The starting design was an antibody Fv modelled against the bacterial bacillithiol system redox-active protein YtxJ. Its heavy chain sat across a loop and the neighboring helices of the target, while its light chain lay along a strand and the loops nearby.

Target: MPCPGACPTFGSMDWIPLTTLAQLDEVDAASRHKPVLIFKHSTRCNISSGALNRLERAWTPSDDAAQTIFHLDLLAHRDISNAIAERYGVEHESPQVLVIRDGKCVHVAAHLGITYADTLDALAY

Starting design: VH: QVQLQESGPGLVKPSETLSLTCTVSGFSSTDYNIHWVRQAPGKGLEWLGVISPDGETAYNTPFTSRLTISVDTSKNQFSLKLSSVTAADTAVYYCARQRQSALEHWGQGTLVTVSS VL: EIVLTQSPDFQSVTPKEKVTITCRASQSVVNNLHWYQQKPDQSPKLLIKHVSTLQSGIPSRFSGSGSGTDFTLTINSLEAEDAATYYCQQTAGSLWTFGQGTKLEIK

Co-folded model of the target and the binder:
């Protein structure tokens, strides 16, 4: 039985869905222009929903205009999650954020360690 | 000025519940994650868990069945309850405020001894 | 669990010498690595945040470096007041962990 009822909907941030392995090349390419965010979570889990909700509450329209952000649904795409861990050399967590710059992970946080302030600081470099 | 202060009984009997309060001032309990960390005498720091401003919690794996962290925002107080204690739970207990993924401000700590 | 292993566990040092403490993580913590100082009967004090960011009020003789799995705290020209136990901490994982500590004593 999936997590009851608490999974978020995507709507308040301009997320790019990660649905193919090939998109990781897009992540790396985009990260050479400016840092990009990967947010990994289970869309059917309260813990993942809580972290996303806190980030979305703080996220501003100017953040949307300035930032490139990718979302990975872990239930649908475990293969992509495994590829992220291998490609960037960080162990999987759920929920997890990674910030990628020049094809390398420069920031990682999981669960209640995910904060708007740290995420934005990493995206600014 | 940011302050955190732990309080509670210094002595707890084995098998009972350890109950501590962290009273905060100089900031709102609704704005920051608060962590609990303990240190057994002569030993290192051990992370216990965290509570977010909206009341979500995460606990270190050995404590998931025994630990409850909560907040009373009307009193600017955080609480820790650790059930079924043994002598191994004797430690100084700290609450600390997270800022930018680090523990920037700490309480003074309170020693809890588990003894018959 | 991400294990942080500090080296050395203990060091007796001469004032004015350079001291180096290492912290090795069992997996990459990227830049989510912080250093604390704890003097006897006191709470830990944050010295360095995110590998190398020195906190306000901390003397410039303290510095940090490293990335990924290998990190170093350096004290240039040690002072007597630096006698303390030093801990690294990671905040990359969902469970936070500390190193076992490095105790410095002054000769």
């Amino acid at each position: 039985m999936p997590c009851p009822g608490a999974c978020p909907t995507f709507g308040s941030m301009d997320w790019i869905p990660l649905t193919t392995l090939a998109q990781l090349d897009e992540v790396d390419a985009a990260s050479r222009h400016k840092p990009v965010l990967i947010f990994k979570h289970s869309t059917r889990c309260n813990i993942s929903s809580g972290a996303l909700n806190r980030l979305e509450r703080a996220w501003t329209p100017s953040d949307d205009a300035a930032q490139t952000i990718f979302h990975l649904d872990l239930l649908a795409h475990r293969d992509i999650s495994n590829a992220i861990a291998e490609r960037y050399g960080v162990e999987h967590e759920s929920p997890q954020v990674l910030v990628i710059r020049d094809g390398k992970c420069v920031h990682v946080a999981a669960h209640l360690g995910i904060t708007y302030a740290d995420t934005l600081d990493a995206l600014a470099y | 000025q940011v302050q955190l202060q732990e309080s509670g009984p210094g002595l707890v009997k084995p098998s009972e519940t350890l109950s501590l309060t962290c009273t905060v001032s100089g900031f709102s309990s609704t704005d920051y994650n608060i962590h609990w960390v303990r240190q057994a005498p002569g030993k290192g720091l051990e992370w216990l868990g965290v509570i977010s401003p909206d009341g979500e919690t995460a606990y270190n794996t050995p404590f998931t069945s025994r630990l409850t962290i909560s907040v009373d925002t009307s009193k600017n107080q955080f609480s820790l309850k650790l059930s079924s204690v043994t002598a191994a739970d004797t430690a100084v207990y700290y609450c600390a405020r997270q800022r930018q993924s680090a523990l920037e401000h700490w309480g003074q700590g309170t020693l809890v001894t588990v003894s018959s | 669990e991400i294990v942080l292993t500090q080296s050395p566990d203990f060091q007796s040092v001469t004032p004015k010498e350079k001291v180096t403490i290492t912290c090795r993580a069992s997996q990459s913590v990227v830049n989510n690595l912080h250093w604390y100082q704890q003097k006897p009967d006191q709470s830990p004090k944050l010295l360095i945040k995110h590998v190398s960011t020195l906190q306000s009020g901390i003397p410039s003789r303290f510095s940090g470096s490293g990335s990924g799995t290998d990190f170093t705290l350096t004290i240039n020209s040690l002072e007597a007041e630096d006698a303390a136990t030093y801990y690294c901490q990671q905040t990359a994982g969902s469970l936070w962990t500390f190193g076992q500590g490095t105790k410095l004593e002054i000769k």

All binding outcomes here rest on assessments of computed structures, and nothing was measured. Binder residues carry H: or L: for the heavy or light chain, and target residues have no prefix. Numbering runs sequentially along each chain and follows no antibody scheme.

At the start, H:Val50 and H:Ala58 rested against Leu112, whose backbone was hydrogen-bonded to H:Asn33. H:Asp54 and H:Glu56 formed salt bridges with Arg54, while H:Gln100 and H:Ser101 hydrogen-bonded to Asp121 and Asp118, respectively. L:Val30 covered the strand at Cys105, Val106 and Val108, and L:Asn32 bonded to the Val108 backbone. L:Gln27 touched Glu91, and L:Ser94 met Glu93 and His111. Each trial modified the parent sequence, meaning the best design up to that point.

Trial 1, L:Val30→Pro + L:Ser94→Asn, was predicted to be deleterious. Proline in CDR-L1 kept Cys105 and Val108 but exchanged Val106 for Val90, leaving Val106 to L:Asn31. Asparagine in CDR-L3 stayed against His111 without the serine's hydrogen bond to Glu93, and H:Gln100 lost its bond to Asp121. These polar losses may have outweighed the new packing.

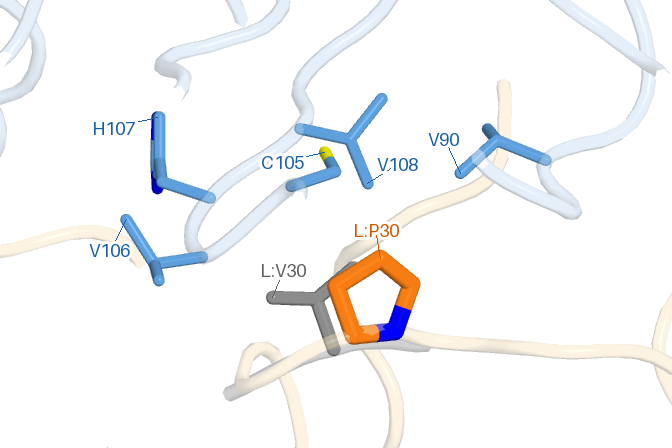
L:Val30→Pro is shown near Val90, Cys105, Val106 and Val108, with the old side chain gray, the new one orange and target residues blue. In every panel, a dashed line is a polar contact in that particular model; only those that persist from model to model count as bonds in the text.

In trial 2, L:Ser94→Gly + L:Trp96→His ranked far lower than the parent sequence. The serine had engaged Glu93 and His111, whereas the tryptophan had only grazed Gly113. The variant could not be placed reliably on the target, so its contacts were unknown. Removing a hydroxyl and shrinking a large ring may have cost CDR-L3 both a hydrogen bond and internal support.

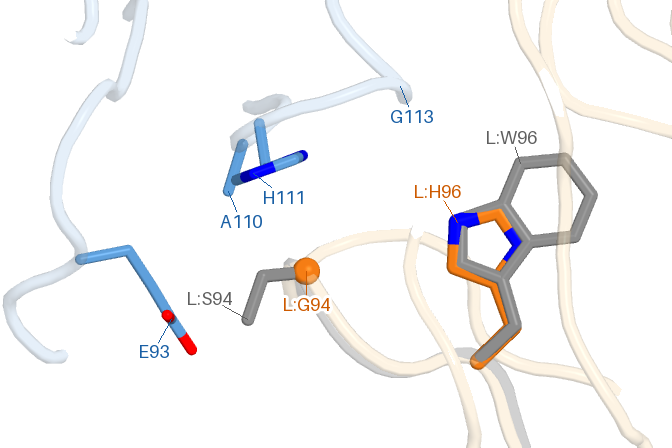
L:Ser94→Gly + L:Trp96→His is shown with target residues Glu93, Ala110, His111 and Gly113.

Trial 3 introduced H:Ser52→His + H:Gln100→Asn, which was computed to be favorable. In CDR-H2, histidine lay against Arg54, which the smaller serine had scarcely reached. In CDR-H3, the glutamine's hydrogen bond to Asp121 gave way to one from the asparagine's backbone to Asp118. Either change could have improved the fit to the helices, and both entered the parent sequence.

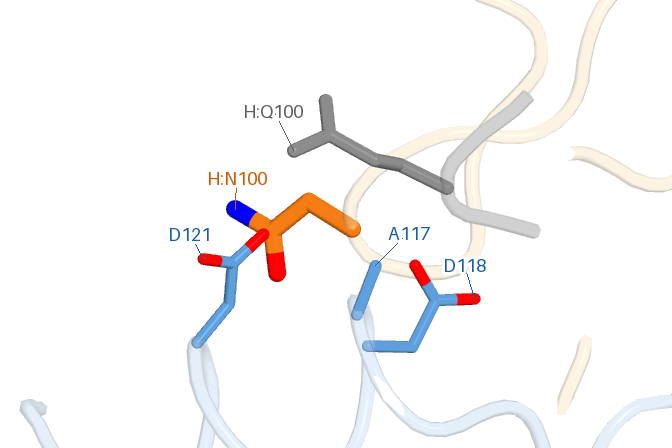
H:Gln100→Asn is shown beside target residues Ala117, Asp118 and Asp121.

For trial 4, H:Arg99→Leu + L:Asn32→Ile, the predicted effect was negative. The arginine had formed a salt bridge with Asp121, but leucine merely brushed Asp118. Isoleucine leaned on His107 in place of the asparagine's packing and hydrogen bond at Val108. Hydrocarbon side chains can satisfy neither a carboxylate nor an exposed backbone group, which probably explained the decline.

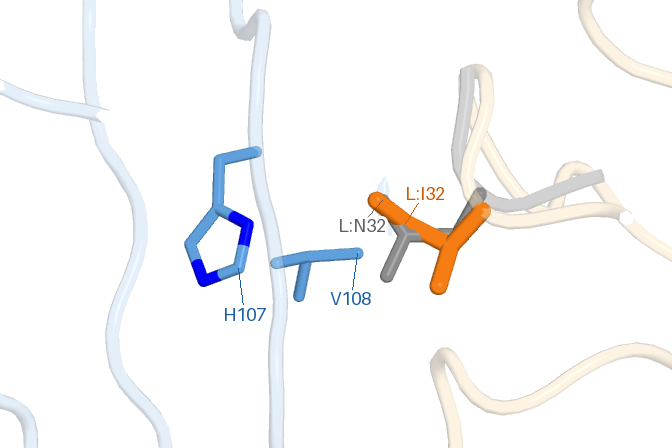
L:Asn32→Ile appears next to target residues His107 and Val108.

Trial 5, H:Ala58→Phe + L:Val29→Leu, was disfavored by the calculation. Phenylalanine extended the alanine's contact with Leu112 to include His111, and leucine remained as marginal to Val108 as valine had been. L:Asn31 also gained a hydrogen bond to the Val106 backbone. The contacts therefore did not explain the result.

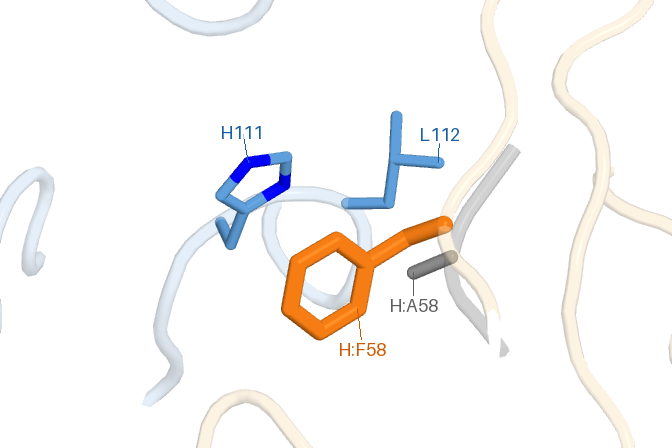
H:Ala58→Phe is drawn with target residues His111 and Leu112.

In trial 6, H:Ser29→Asp + H:Asp54→Glu was predicted to be beneficial. Neither residue at H:29, in CDR-H1, made steady contact with the target. Glutamate at H:54 kept the salt bridge to Arg54, packed against that residue and also paired with Arg57, while H:His52 gained a hydrogen bond to Arg54. The extra methylene plausibly let the carboxylate reach both helical arginines, although this mutation was not tested alone. Both changes were carried forward.

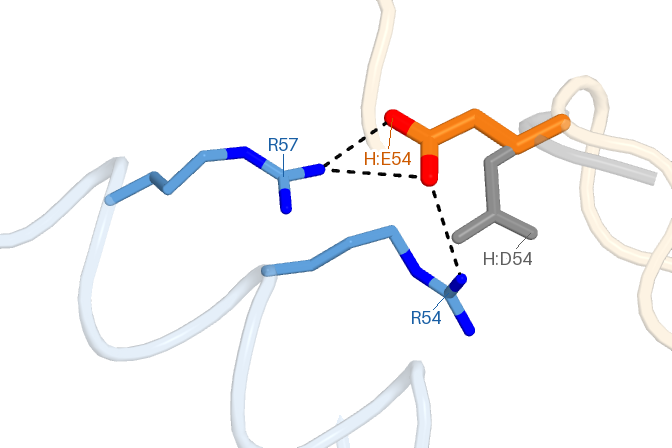
H:Asp54→Glu is shown with target residues Arg54 and Arg57.

Trial 7, H:Ile51→Tyr + H:His52→Leu, was computed to be strongly unfavorable. Tyrosine lost the isoleucine's faint contact with Leu112, and leucine settled on Leu112 instead of engaging Arg54 as histidine had. The binder shifted, separating H:Glu54 from Arg54 and breaking the bond from H:Asn33 to the Leu112 backbone. New contacts from H:Trp47 and H:Gln98 to Leu112, and from H:Ser101 to Gly113, apparently did not compensate.

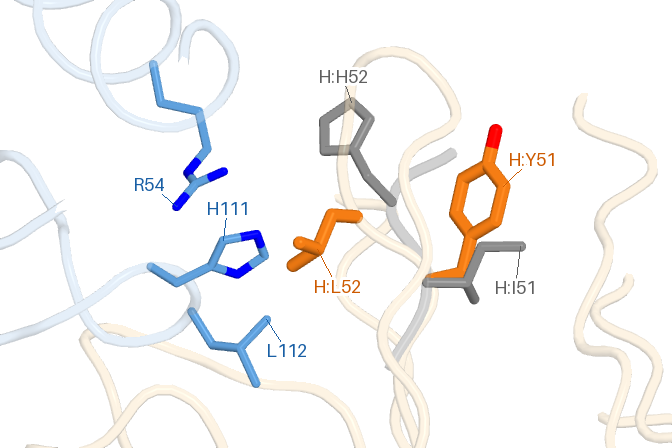
H:Ile51→Tyr + H:His52→Leu is shown near target residues Arg54, His111 and Leu112, with the old binder superimposed on the new pose.

With H:Asp31→Gln + L:Asn31→Lys, trial 8 ranked lower. The aspartate in CDR-H1 had hydrogen-bonded to the Tyr116 backbone, whereas glutamine only skimmed the target's Ala58 and Tyr116. Lysine, like the asparagine before it, hardly met the strand. Hydrogen bonds from H:His52 to Arg54 and from H:Gln98 to Gly113 also disappeared, as did the packing of H:Arg99 on Ala117. A short carboxylate may have been the better partner for the backbone at Tyr116.

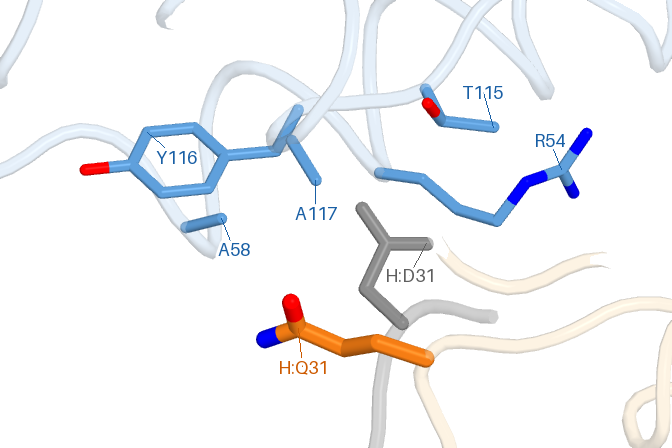
H:Asp31→Gln appears among target residues Ala58, Thr115, Tyr116 and Ala117.

Trial 9 tested H:His52→Phe + H:Thr57→Ile, and the predicted effect was strongly negative. Phenylalanine contacted Arg54 and Leu112 but could not reproduce the histidine's hydrogen bond to the arginine. Position H:57 stayed at the fringe of Leu112, and L:Ser28 lost its bond to the Gly89 backbone. A nonpolar ring may have suited this charged patch poorly, though these modest changes did not fully account for so large a drop.

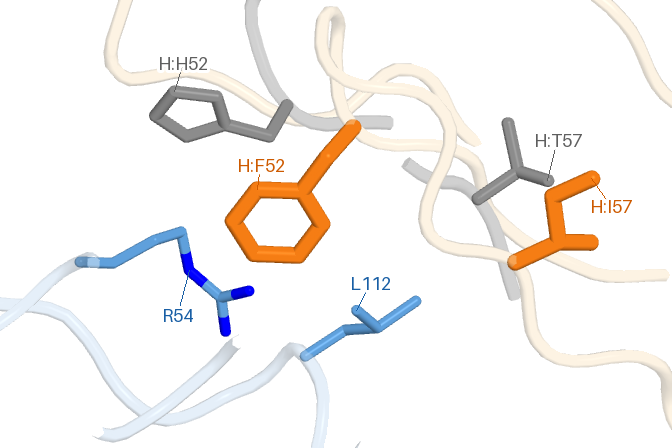
H:His52→Phe + H:Thr57→Ile is drawn beside target residues Arg54 and Leu112.

Trial 10, H:His52→Asn + H:Glu54→Trp, was predicted to be roughly neutral, and the parent sequence was retained. Asparagine gave up the histidine's hydrogen bond and most of its contact with Arg54. Tryptophan lay against Arg54 without the salt bridges to it and Arg57, and H:Asp31 gained contact with Thr115. An indole can interact well with a cation, which may have offset the lost ion pairs.

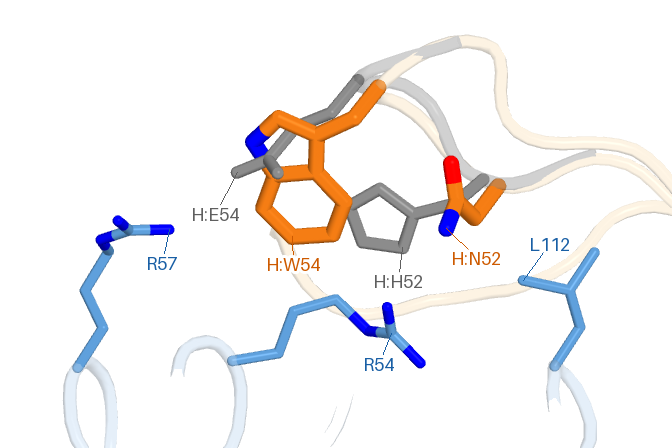
H:His52→Asn + H:Glu54→Trp is shown with target residues Arg54, Arg57 and Leu112.

In trial 11, L:Ser28→Gly + L:Gly93→Ser ranked higher. Glycine surrendered the hydrogen bond to the Gly89 backbone and only brushed Gly89 and Val90, while the new serine had little contact with Glu93. Its neighbor L:Ser94, however, gained backbone and side-chain hydrogen bonds to Glu93 and packing against Ala110. Because glycine permits unusual backbone angles, the exchange may have acted indirectly by reseating the light-chain loops. The pair joined the parent sequence.

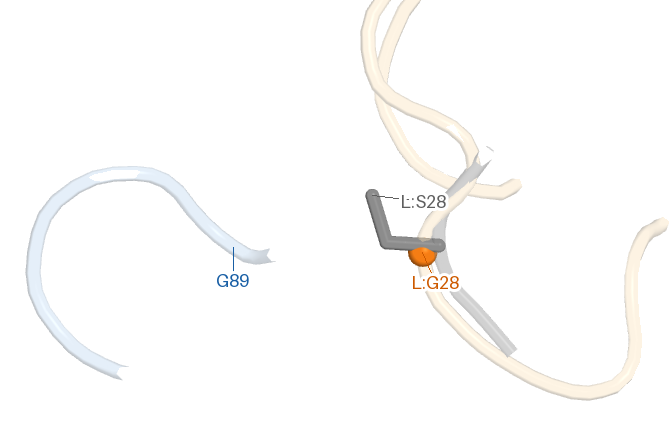
L:Ser28→Gly is shown next to target residue Gly89.

Trial 12, H:His52→Asp + L:Asn32→Glu, was computed to be unfavorable. Aspartate replaced the histidine's hydrogen bond with a salt bridge to Arg54. H:Asp31 also paired with that arginine, but H:Glu54 and H:Glu56 lost their bridges to it, suggesting that the acids competed for the same charge. Glutamate at L:32 preserved the Val108 contacts and added packing and a hydrogen bond with His107. Elsewhere, L:Asn31 bonded to the Val106 backbone and H:Arg99 left Ala117.

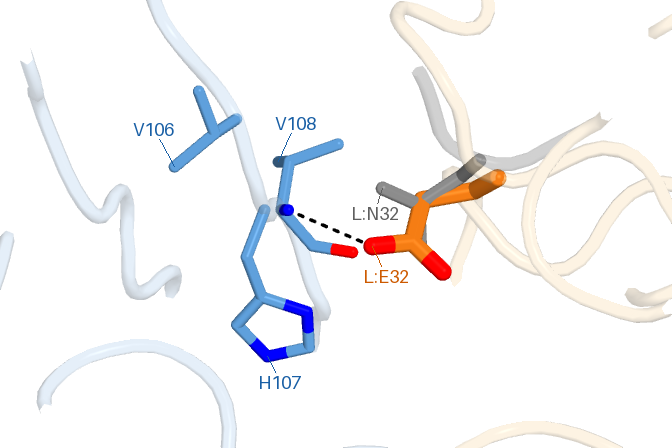
L:Asn32→Glu appears alongside target residues Val106, His107 and Val108.

In trial 13, H:Gln98→Lys + H:Ser101→Arg was heavily disfavored by the calculation. The glutamine had hydrogen-bonded to the Gly113 backbone and Asp118, and the serine's backbone had also bonded to Asp118. No trustworthy arrangement of the new complex emerged. Although positive charges might seem suited to this acidic helix, the longer side chains may not have fitted where CDR-H3 approached so closely.

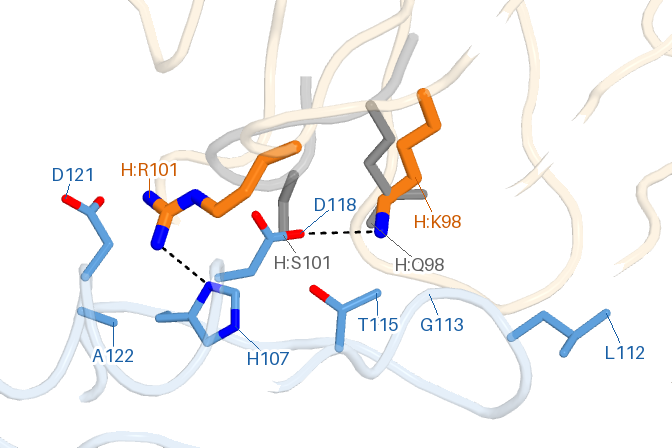
H:Gln98→Lys + H:Ser101→Arg is drawn with target residues including Gly113, Asp118 and Asp121.

Trial 14, H:Glu56→Leu + H:Ala58→Tyr, ranked about level with the parent sequence and was not kept. Leucine preserved the glutamate's contact with Leu112 but lost its hydrogen bond to Ser48 and salt bridge to Arg54. The polar links from H:His52 and H:Glu54 to Arg54 went too. Tyrosine covered His111 and Leu112, where alanine had made little contact, so added packing may have balanced those losses.

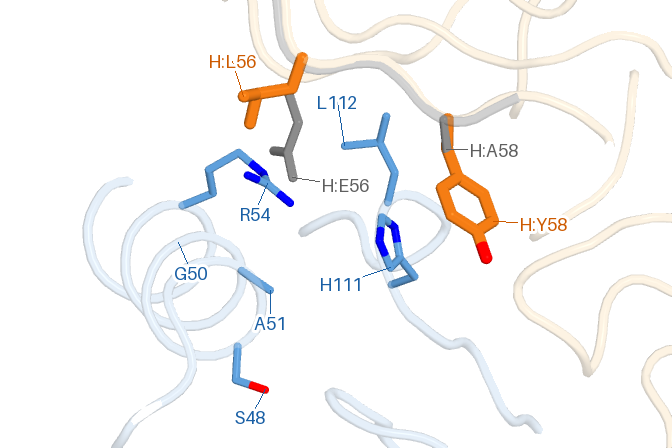
H:Glu56→Leu + H:Ala58→Tyr is shown among target residues Ser48, Arg54, His111 and Leu112.

Trial 15, H:Gln98→Arg + H:Arg99→Tyr, was predicted to be highly deleterious. Arginine at H:98 kept the bond to the Gly113 backbone and formed a salt bridge with Asp118. Tyrosine found no lasting contact, so the packing on Ala117 and salt bridge to Asp121 were lost. H:Asn100 picked up a hydrogen bond to Asp121, but H:His52 lost its bond to Arg54 and L:Asn31 its packing on Val106. Together with trial 4, this suggested that the positive charge was best placed at H:99.

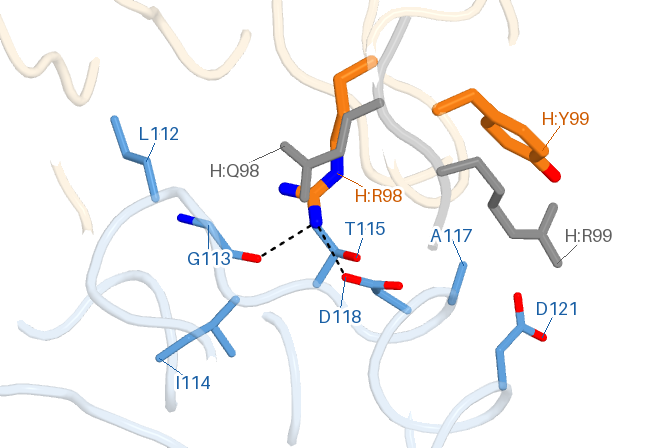
H:Gln98→Arg + H:Arg99→Tyr appears with target residues Gly113, Ala117, Asp118 and Asp121.

The best design overall came from trial 11 and ranked far higher than the start, with a confidently predicted interface. It carried H:Ser29→Asp + H:Ser52→His + H:Asp54→Glu + H:Gln100→Asn + L:Ser28→Gly + L:Gly93→Ser.

Final design: VH: QVQLQESGPGLVKPSETLSLTCTVSGFSDTDYNIHWVRQAPGKGLEWLGVIHPEGETAYNTPFTSRLTISVDTSKNQFSLKLSSVTAADTAVYYCARQRNSALEHWGQGTLVTVSS VL: EIVLTQSPDFQSVTPKEKVTITCRASQGVVNNLHWYQQKPDQSPKLLIKHVSTLQSGIPSRFSGSGSGTDFTLTINSLEAEDAATYYCQQTASSLWTFGQGTKLEIK

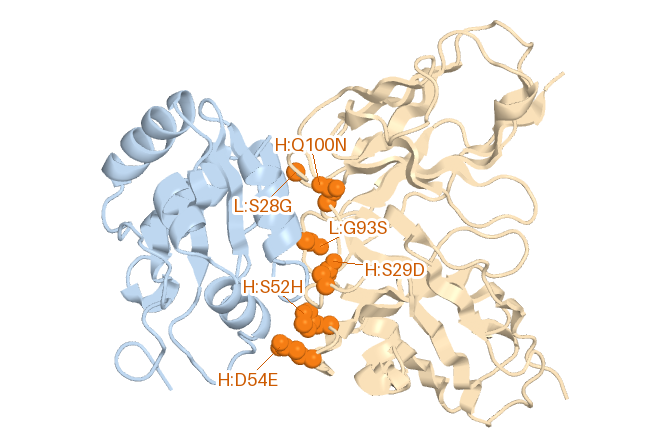
The whole final complex is shown with the target pale blue, the binder pale orange and the side chains that differ from the start as orange spheres.

Because mutations came in pairs, preferences at single positions remained inferences. Facing Arg54 and Arg57, the predictions favored a polar ring at H:52 and glutamate at H:54, supported by H:Glu56. Designs with tryptophan at H:54 or leucine at H:56 held level, so those salt bridges appeared replaceable. Around Leu112 and the following helix, the favored design used hydrophobic H:Val50, hydrogen bonds from H:Asp31, H:Asn33 and H:Gln98, the charge of H:Arg99, and the backbones of H:Asn100 and H:Ser101. In the light chain it kept hydrophobic L:Val30 and the amide of L:Asn32 on the strand, with the hydroxyl of L:Ser94 at Glu93, accompanied by L:Gly28 and L:Ser93.

The predictions argued against a nonpolar residue or another acid at H:52, long basic side chains at H:98 and H:101, and replacing H:Arg99, L:Asn32 or L:Ser94. Overall, they favored modest changes in reach and loop shape that preserved the polar network, while added bulk or charge was no guarantee of improvement.